# Designing a minibinder for a carboxypeptidase regulatory-like domain

The target is a carboxypeptidase regulatory-like domain-containing protein from Marinilabiliaceae.

Target sequence: MRNTLTLLAYILLISLYSCEKEAGEGGMATIRGKVIIEDYNFDFTILRDTYPAQAYDVYIIYGKDEFYSDKIETSYDGYYEFNYLREGDYKIFAYSKDKTLDYNETSERIAIIKEVSITSKKQTVQVEDIIVAK

Starting binder sequence: QSEKEKKKDKLEREFDEIDEEIQDEMAKEFFKEAKKNGSGGSFEENMKAFDEMMRPFRKEMRKMMLALV

Here is the predicted structure of the unmutated complex.
Amino acid sequence: MRNTLTLLAYILLISLYSCEKEAGEGGMATIRGKVIIEDYNFDFTILRDTYPAQAYDVYIIYGKDEFYSDKIETSYDGYYEFNYLREGDYKIFAYSKDKTLDYNETSERIAIIKEVSITSKKQTVQVEDIIVAK
Amino acid sequence: QSEKEKKKDKLEREFDEIDEEIQDEMAKEFFKEAKKNGSGGSFEENMKAFDEMMRPFRKEMRKMMLALV
């Protein structure tokens, strides 16, 4: 009897968590932003140009997922948009060169991550520009 | 900009194009393996581990490309 009530209480707790909104597709919210390229010479000592990133991969991670669930390419003027999102927390990232590494070490790529929260069903969230080194 | 610097810029961009094509696939495989092994790290922790694993590989690739010039 007591083990049955404990199991039922645990099931009820799990059910309450399952009723909470989860990040992902199936909503009406939108995340949008822009990616800017900082174009450097081979050893990152000279910034040669700065321009919108055309056709650049941008990734979205839903909630506490360990890896991205979707990726899209920016437009010719550097904009991206993830549509039909539910309320919840998200990470948006793009890959960048690591400007802090010496040329003789490696041109390591790092993720530039922006954390985003959607708190209403029809929200459009404008993300701070993602600046990447190329 | 000297001819030597122009040549280095060109080589670096060629390396970047190759690296960019393999980055996504290698990251996918790395994260798939980490998930299978139950390593449980956050995205940020696993990405850092991936970057550290890639560093010596990228260094050797760059050395190979410079030797072909």

Every structure and every binding outcome described here comes from computation, and none has been measured.

## The rim and the acidic loop

We begin with K35G, on the binder's first helix, where the lysine only grazes target E66. The mutation is predicted to be neutral, so the starting design remains the running best. Glycine makes no lasting contact with the target, which suggests that the lysine contributes little.

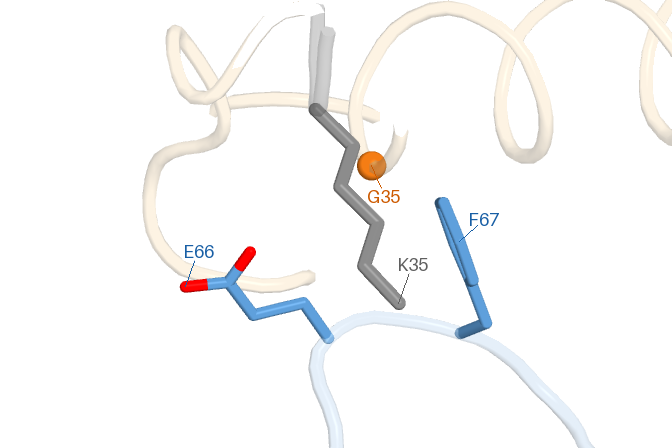
K35G beside target E66 and F67, with the old side chain in gray, the new one in orange and the target's residues in blue. The close-ups each come from a single predicted structure, whose polar contacts are dashed; some don't hold up in repeat predictions, and the text doesn't count them.

The next candidate, R62N, changes an arginine on the second helix that rests against target Y103. It ranks worse, and the complex can no longer be modelled with confidence. Asparagine is probably too short to reach the tyrosine's loop as arginine does.

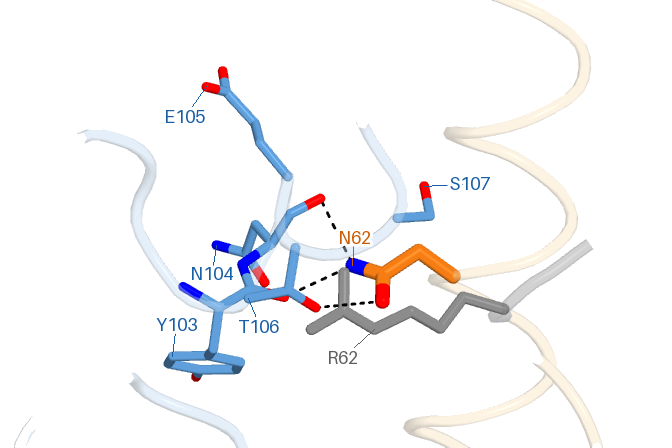
R62N and the target loop from Y103 to S107.

Further back along the second helix, D51R replaces an aspartate that sits against target E108, one negative charge beside another. This candidate is predicted to bind far better, and it becomes the running best. The arginine forms salt bridges with target D98 and E108 and packs against target I110. Elsewhere, binder K8 gains a hydrogen bond to target N104 and binder R62 settles onto target E105 and T106, while binder D9 and D16 each give up some contact. The likely reason for the gain is that a single change removes a repulsion and supplies an attraction.

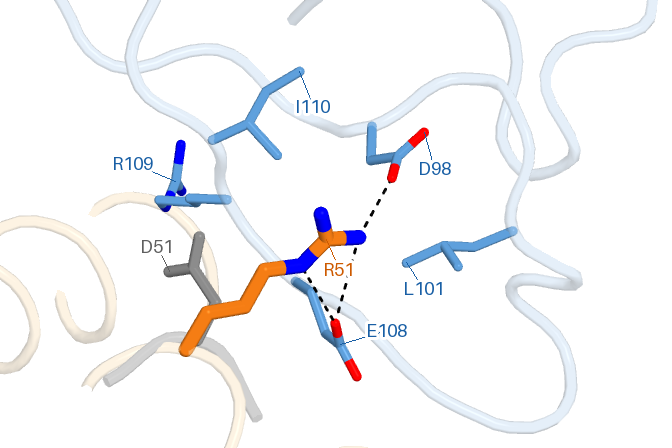
D51R with target D98, E108 and I110.

## The hydrophobic patch and the end of the second helix

Now take F43D. This phenylalanine, early in the second helix, lies against target I61, E66, F93 and I113. The modelled interface deteriorates sharply, and no reliable binding arrangement emerges. A small, charged aspartate would leave the nonpolar patch uncovered, be costly to shield from water, and probably repel target E66 as well.

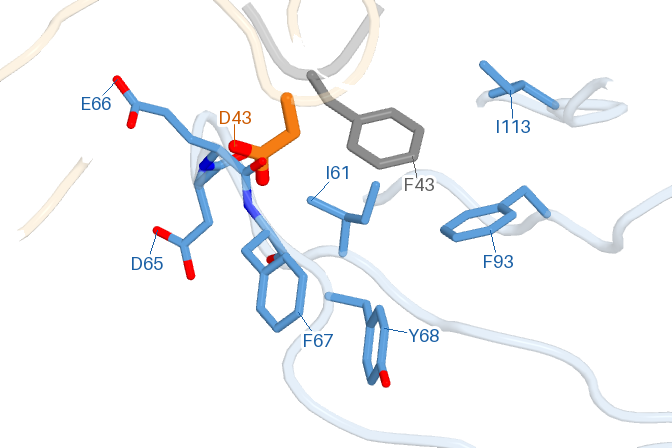
F43D laid onto the earlier design's pose, among target I61, E66, F93 and I113.

One helical turn along, M47V changes a methionine that packs against target Y95. It ranks far worse, and the binder's placement becomes uncertain. Valine is still hydrophobic, but it is shorter and branches close to the backbone, so it may both fall short of the tyrosine and sit less comfortably in the helix.

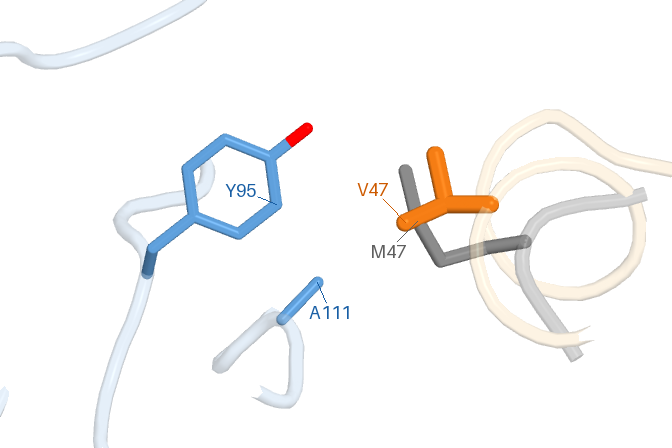
M47V laid onto the earlier design's pose, near target Y95 and A111.

With K59N we come to a second-helix lysine that leans on target T106. The mutation is expected to reduce affinity greatly. The asparagine keeps that contact and even adds a hydrogen bond to the threonine, but on the first helix, binder K8, E12 and Q23 lose contacts with target N104, F42 and Y95, respectively. The local contacts do not explain so large a drop, though losing a positive charge near an acidic loop may contribute.

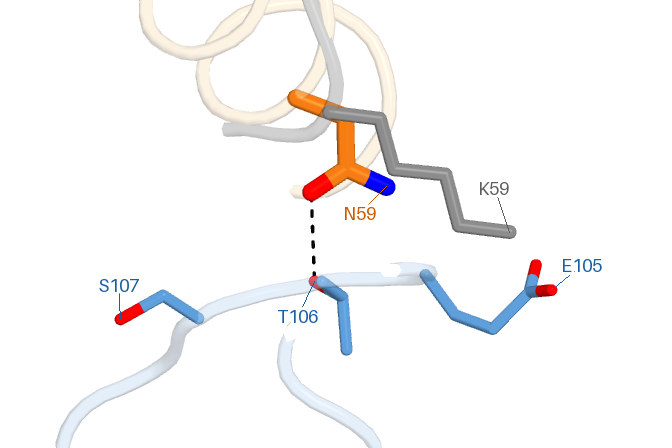
K59N beside target E105, T106 and S107.

Near the binder's C-terminus, L66Q replaces a leucine that packs against target F42 and N104. Here the prediction is for worse binding. Glutamine merely brushes target Y103, and binder R62 loses its packing on target Y103 and E105, although the first helix picks up some contacts with target F42 and K97. A nonpolar side chain seems better suited to lying against the phenylalanine and holding this end in place.

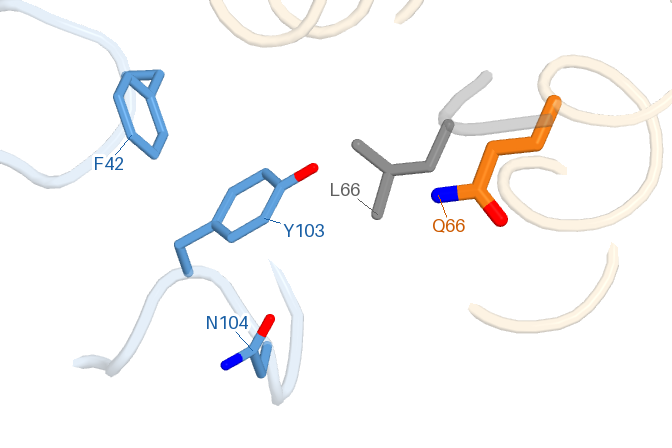
L66Q with target F42, Y103 and N104.

## Salt bridges and aromatic contacts on both helices

R55M alters a second-helix arginine that both packs against target E108 and forms a salt bridge with it. The candidate ranks worse. Methionine hardly reaches the glutamate, and binder R51 shifts its packing from target I110 to E108. The new side chain is long and flexible but uncharged, so the missing salt bridge is the likely cost.

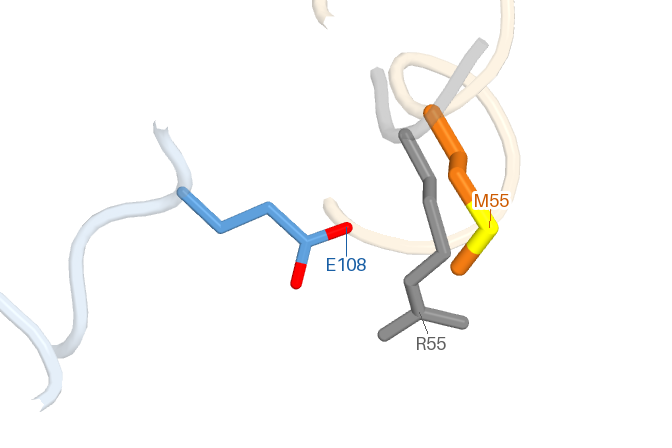
R55M opposite target E108.

F43M returns to the phenylalanine that covers target I61, E66, F93 and I113. This mutation is predicted to be deleterious, though less severely than aspartate. Methionine touches target I61, E66 and F67 but not F93 or I113, and binder M47 now contacts target F93. Taken together, the substitutions suggest that a nonpolar side chain does part of the job, while a broad ring spans the patch more fully.

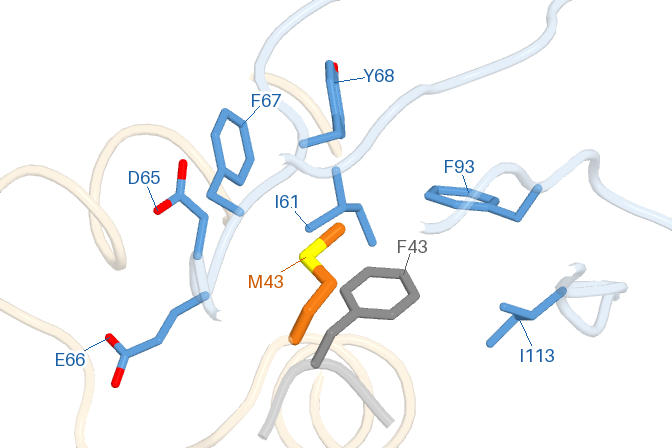
F43M among target I61, E66, F67, F93 and I113.

On the first helix, D19W changes an aspartate that forms a salt bridge with target R109. Predicted binding is much worse, with no dependable model of the complex. Tryptophan can stack against arginine in other settings, but here it removes a complementary charge and may also be too bulky for the space.

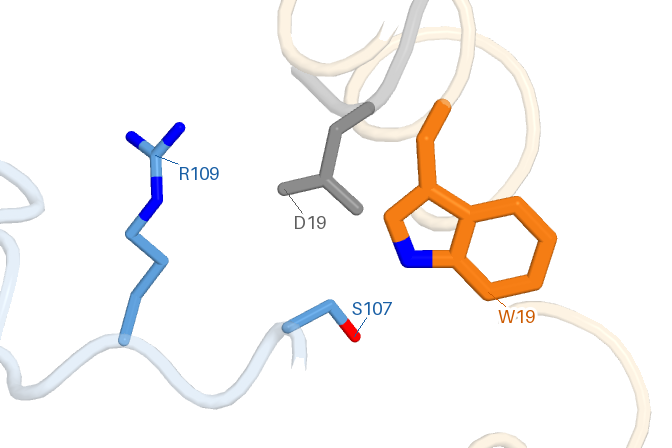
D19W near target S107 and R109.

E44R reverses a charge in mixed surroundings. This second-helix glutamate pairs with target K91 and packs on I113, yet it also lies close to the negative E115. The modelled interface deteriorates. Arginine keeps the I113 contact and forms a salt bridge with target E115, but the bridge to K91 is gone, as are several contacts between other binder residues and target N104 and E108. Relieving the repulsion apparently fails to pay for the original pairing, perhaps because the new positive charge sits near the target's lysine.

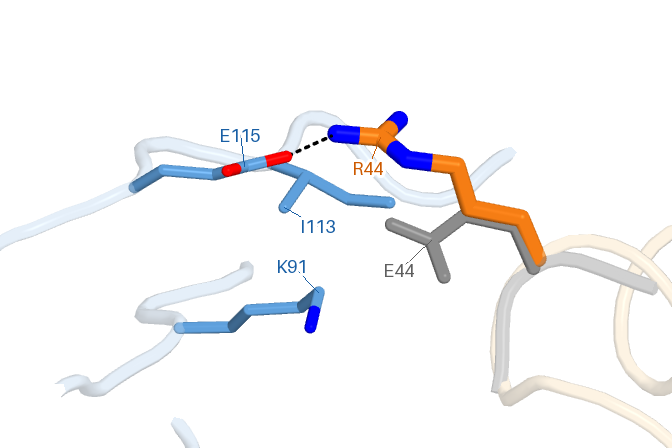
E44R with target K91, I113 and E115.

Next is F31P, at a first-helix phenylalanine that lies against target E66 and F67. It ranks far worse, and the prediction cannot settle on how the proteins meet. Proline removes the aromatic surface and lacks the backbone NH that a helix needs, so both packing and helix shape could suffer.

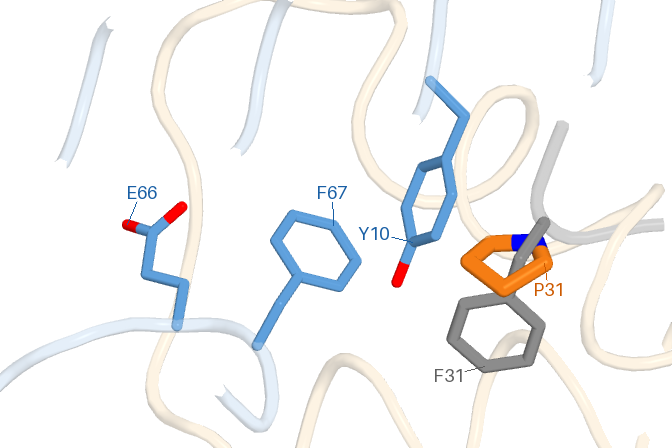
F31P beside target E66 and F67.

F31Y adds just a hydroxyl to that same ring against target E66 and F67. This too is expected to reduce affinity sharply, and the binding mode is again uncertain. The earlier contacts offer no clear explanation. The site may have no room or partner for a polar tip, in which case simply being aromatic is not enough.

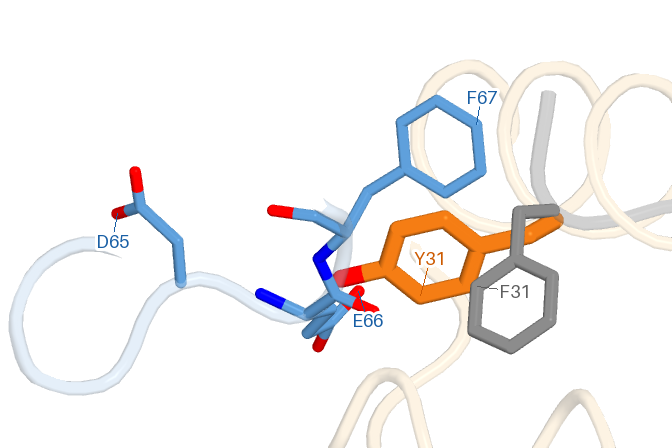
F31Y laid onto the earlier design's pose, near target D65, E66 and F67.

R55K keeps the positive charge of the binder arginine that pairs with target E108. The candidate is predicted to bind worse. Lysine still packs against the glutamate but forms no salt bridge, and small contact gains along the first helix do not compensate. Since methionine also loses this bridge, the position seems to depend on arginine's reach and its broad, hydrogen-bonding guanidinium group.

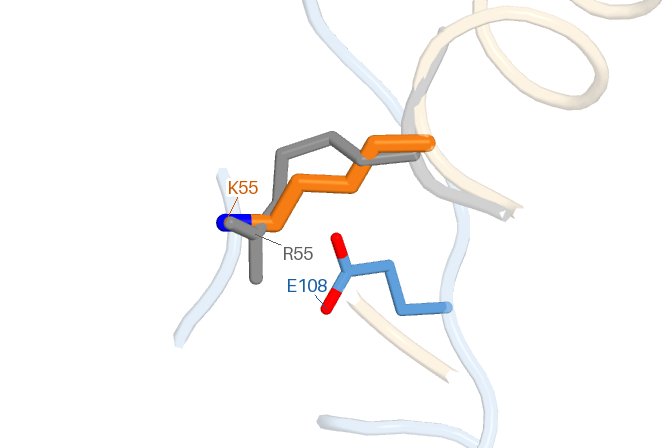
R55K opposite target E108.

R51P replaces the arginine introduced earlier, which bridges target D98 and E108 and rests on I110. The result ranks far worse and yields no trustworthy docked structure. Proline cannot make those salt bridges, and it probably distorts the middle of the second helix as well.

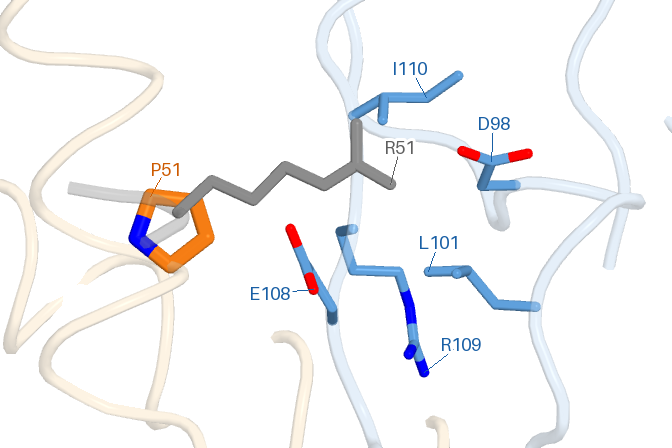
R51P with target D98, E108 and I110.

## Around target E66, T106 and Y95

K35R revisits the first-helix lysine that only skims target E66. The mutation is predicted to be beneficial, and the running best now carries D51R/K35R. The arginine makes only a faint contact with target F67, while binder D9 regains its packing on target F42 and binder R58 loses its packing on target S107. These contacts do not account for the gain. Given that glycine is neutral here, a subtle advantage specific to arginine seems more plausible than a need for positive charge.

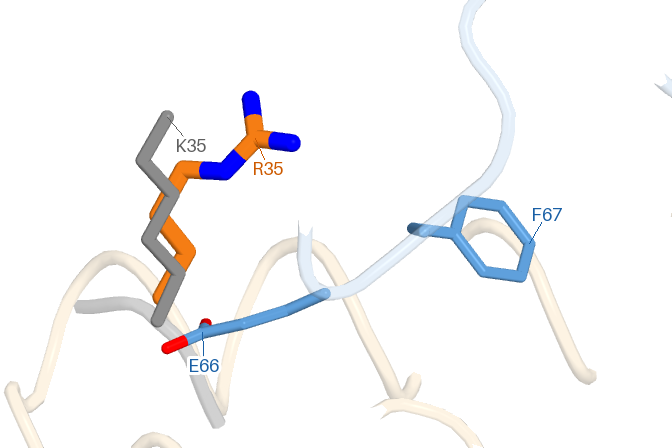
K35R beside target E66 and F67.

From the second helix, N46R changes an asparagine that is also in marginal contact with target E66. This candidate ranks worse. The arginine does form a salt bridge with that glutamate, but at the other end of the helix, binder R62 loses its packing on target E105 and binder L66 comes away from target N104. An exposed salt bridge is often worth little, and this one may come at the price of a poorer fit further along.

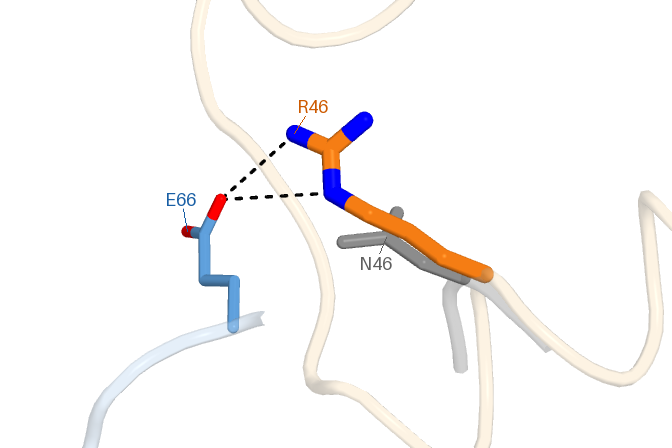
N46R opposite target E66.

K59Y replaces a binder lysine that, in the running best, lightly touches target E105 and T106. It is expected to reduce affinity. The new tyrosine barely reaches E105, and binder D24 loses its packing against the target's own Y59. Both asparagine and tyrosine remove a positive charge at this position, so the lysine may help through a longer-range attraction to the acidic loop.

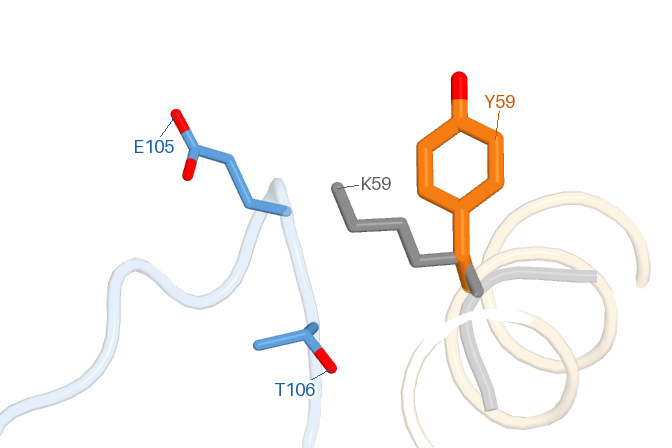
K59Y near target E105 and T106.

Q23F changes a first-helix glutamine that packs against target Y95 and R109. The modelled interface improves, and this candidate becomes the running best. Phenylalanine keeps the same partners, while binder D24 gains packing on target Y68 and binder R51 on target E108. A flat, nonpolar ring probably fits against the tyrosine and the arginine better than a flexible amide does.

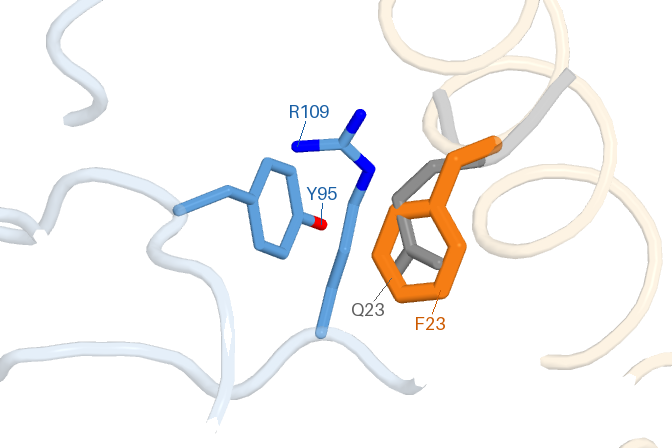
Q23F with target Y95 and R109.

## The whole interface

The best design overall carries Q23F/K35R/D51R. It ranks far better than the starting design, and its interface is predicted with confidence.

Final binder sequence: QSEKEKKKDKLEREFDEIDEEIFDEMAKEFFKEARKNGSGGSFEENMKAFREMMRPFRKEMRKMMLALV

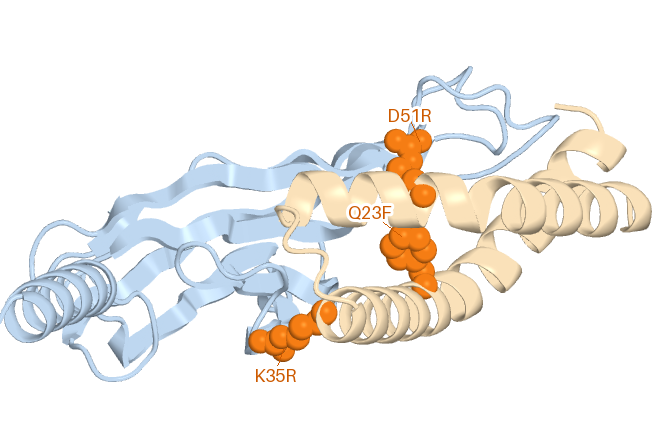
The final complex, with the target in pale blue, the binder in pale orange and the side chains that differ from the start as orange spheres.

What does this target want from a binder? The predictions favor well-fitted nonpolar side chains over its strands and the adjoining loop. Binder F43 covers target I61, F93 and I113, binder F31 lies against target E66 and F67, and binder M47 and F23 meet target Y95. Toward the other end, binder L66 is preferred to glutamine near target F42 and N104. Shape appears to matter as much as hydrophobicity, since even M47V, F43M and F31Y are predicted to weaken binding.

The predictions also favor positive charge facing the target's acidic loop. The largest modelled gain comes from arginine at binder position 51, which reaches target D98 and E108. Arginine is likewise preferred at 55, for E108, and at 62, for the stretch around Y103, with lysine retained at 59. Where the target is positive, the binder does best with acids: D19 for target R109 and E44 for target K91. Arginine at binder position 35 also helps, for reasons that remain unclear.

The changes the predictions disfavor are an acid facing target E108, a charge in the hydrophobic patch, proline within the helices, and shorter or more polar replacements for side chains that already pack well. A new hydrogen bond or salt bridge is no guarantee either: K59N, E44R and N46R each make one, and each ranks worse as contacts slip elsewhere on the interface.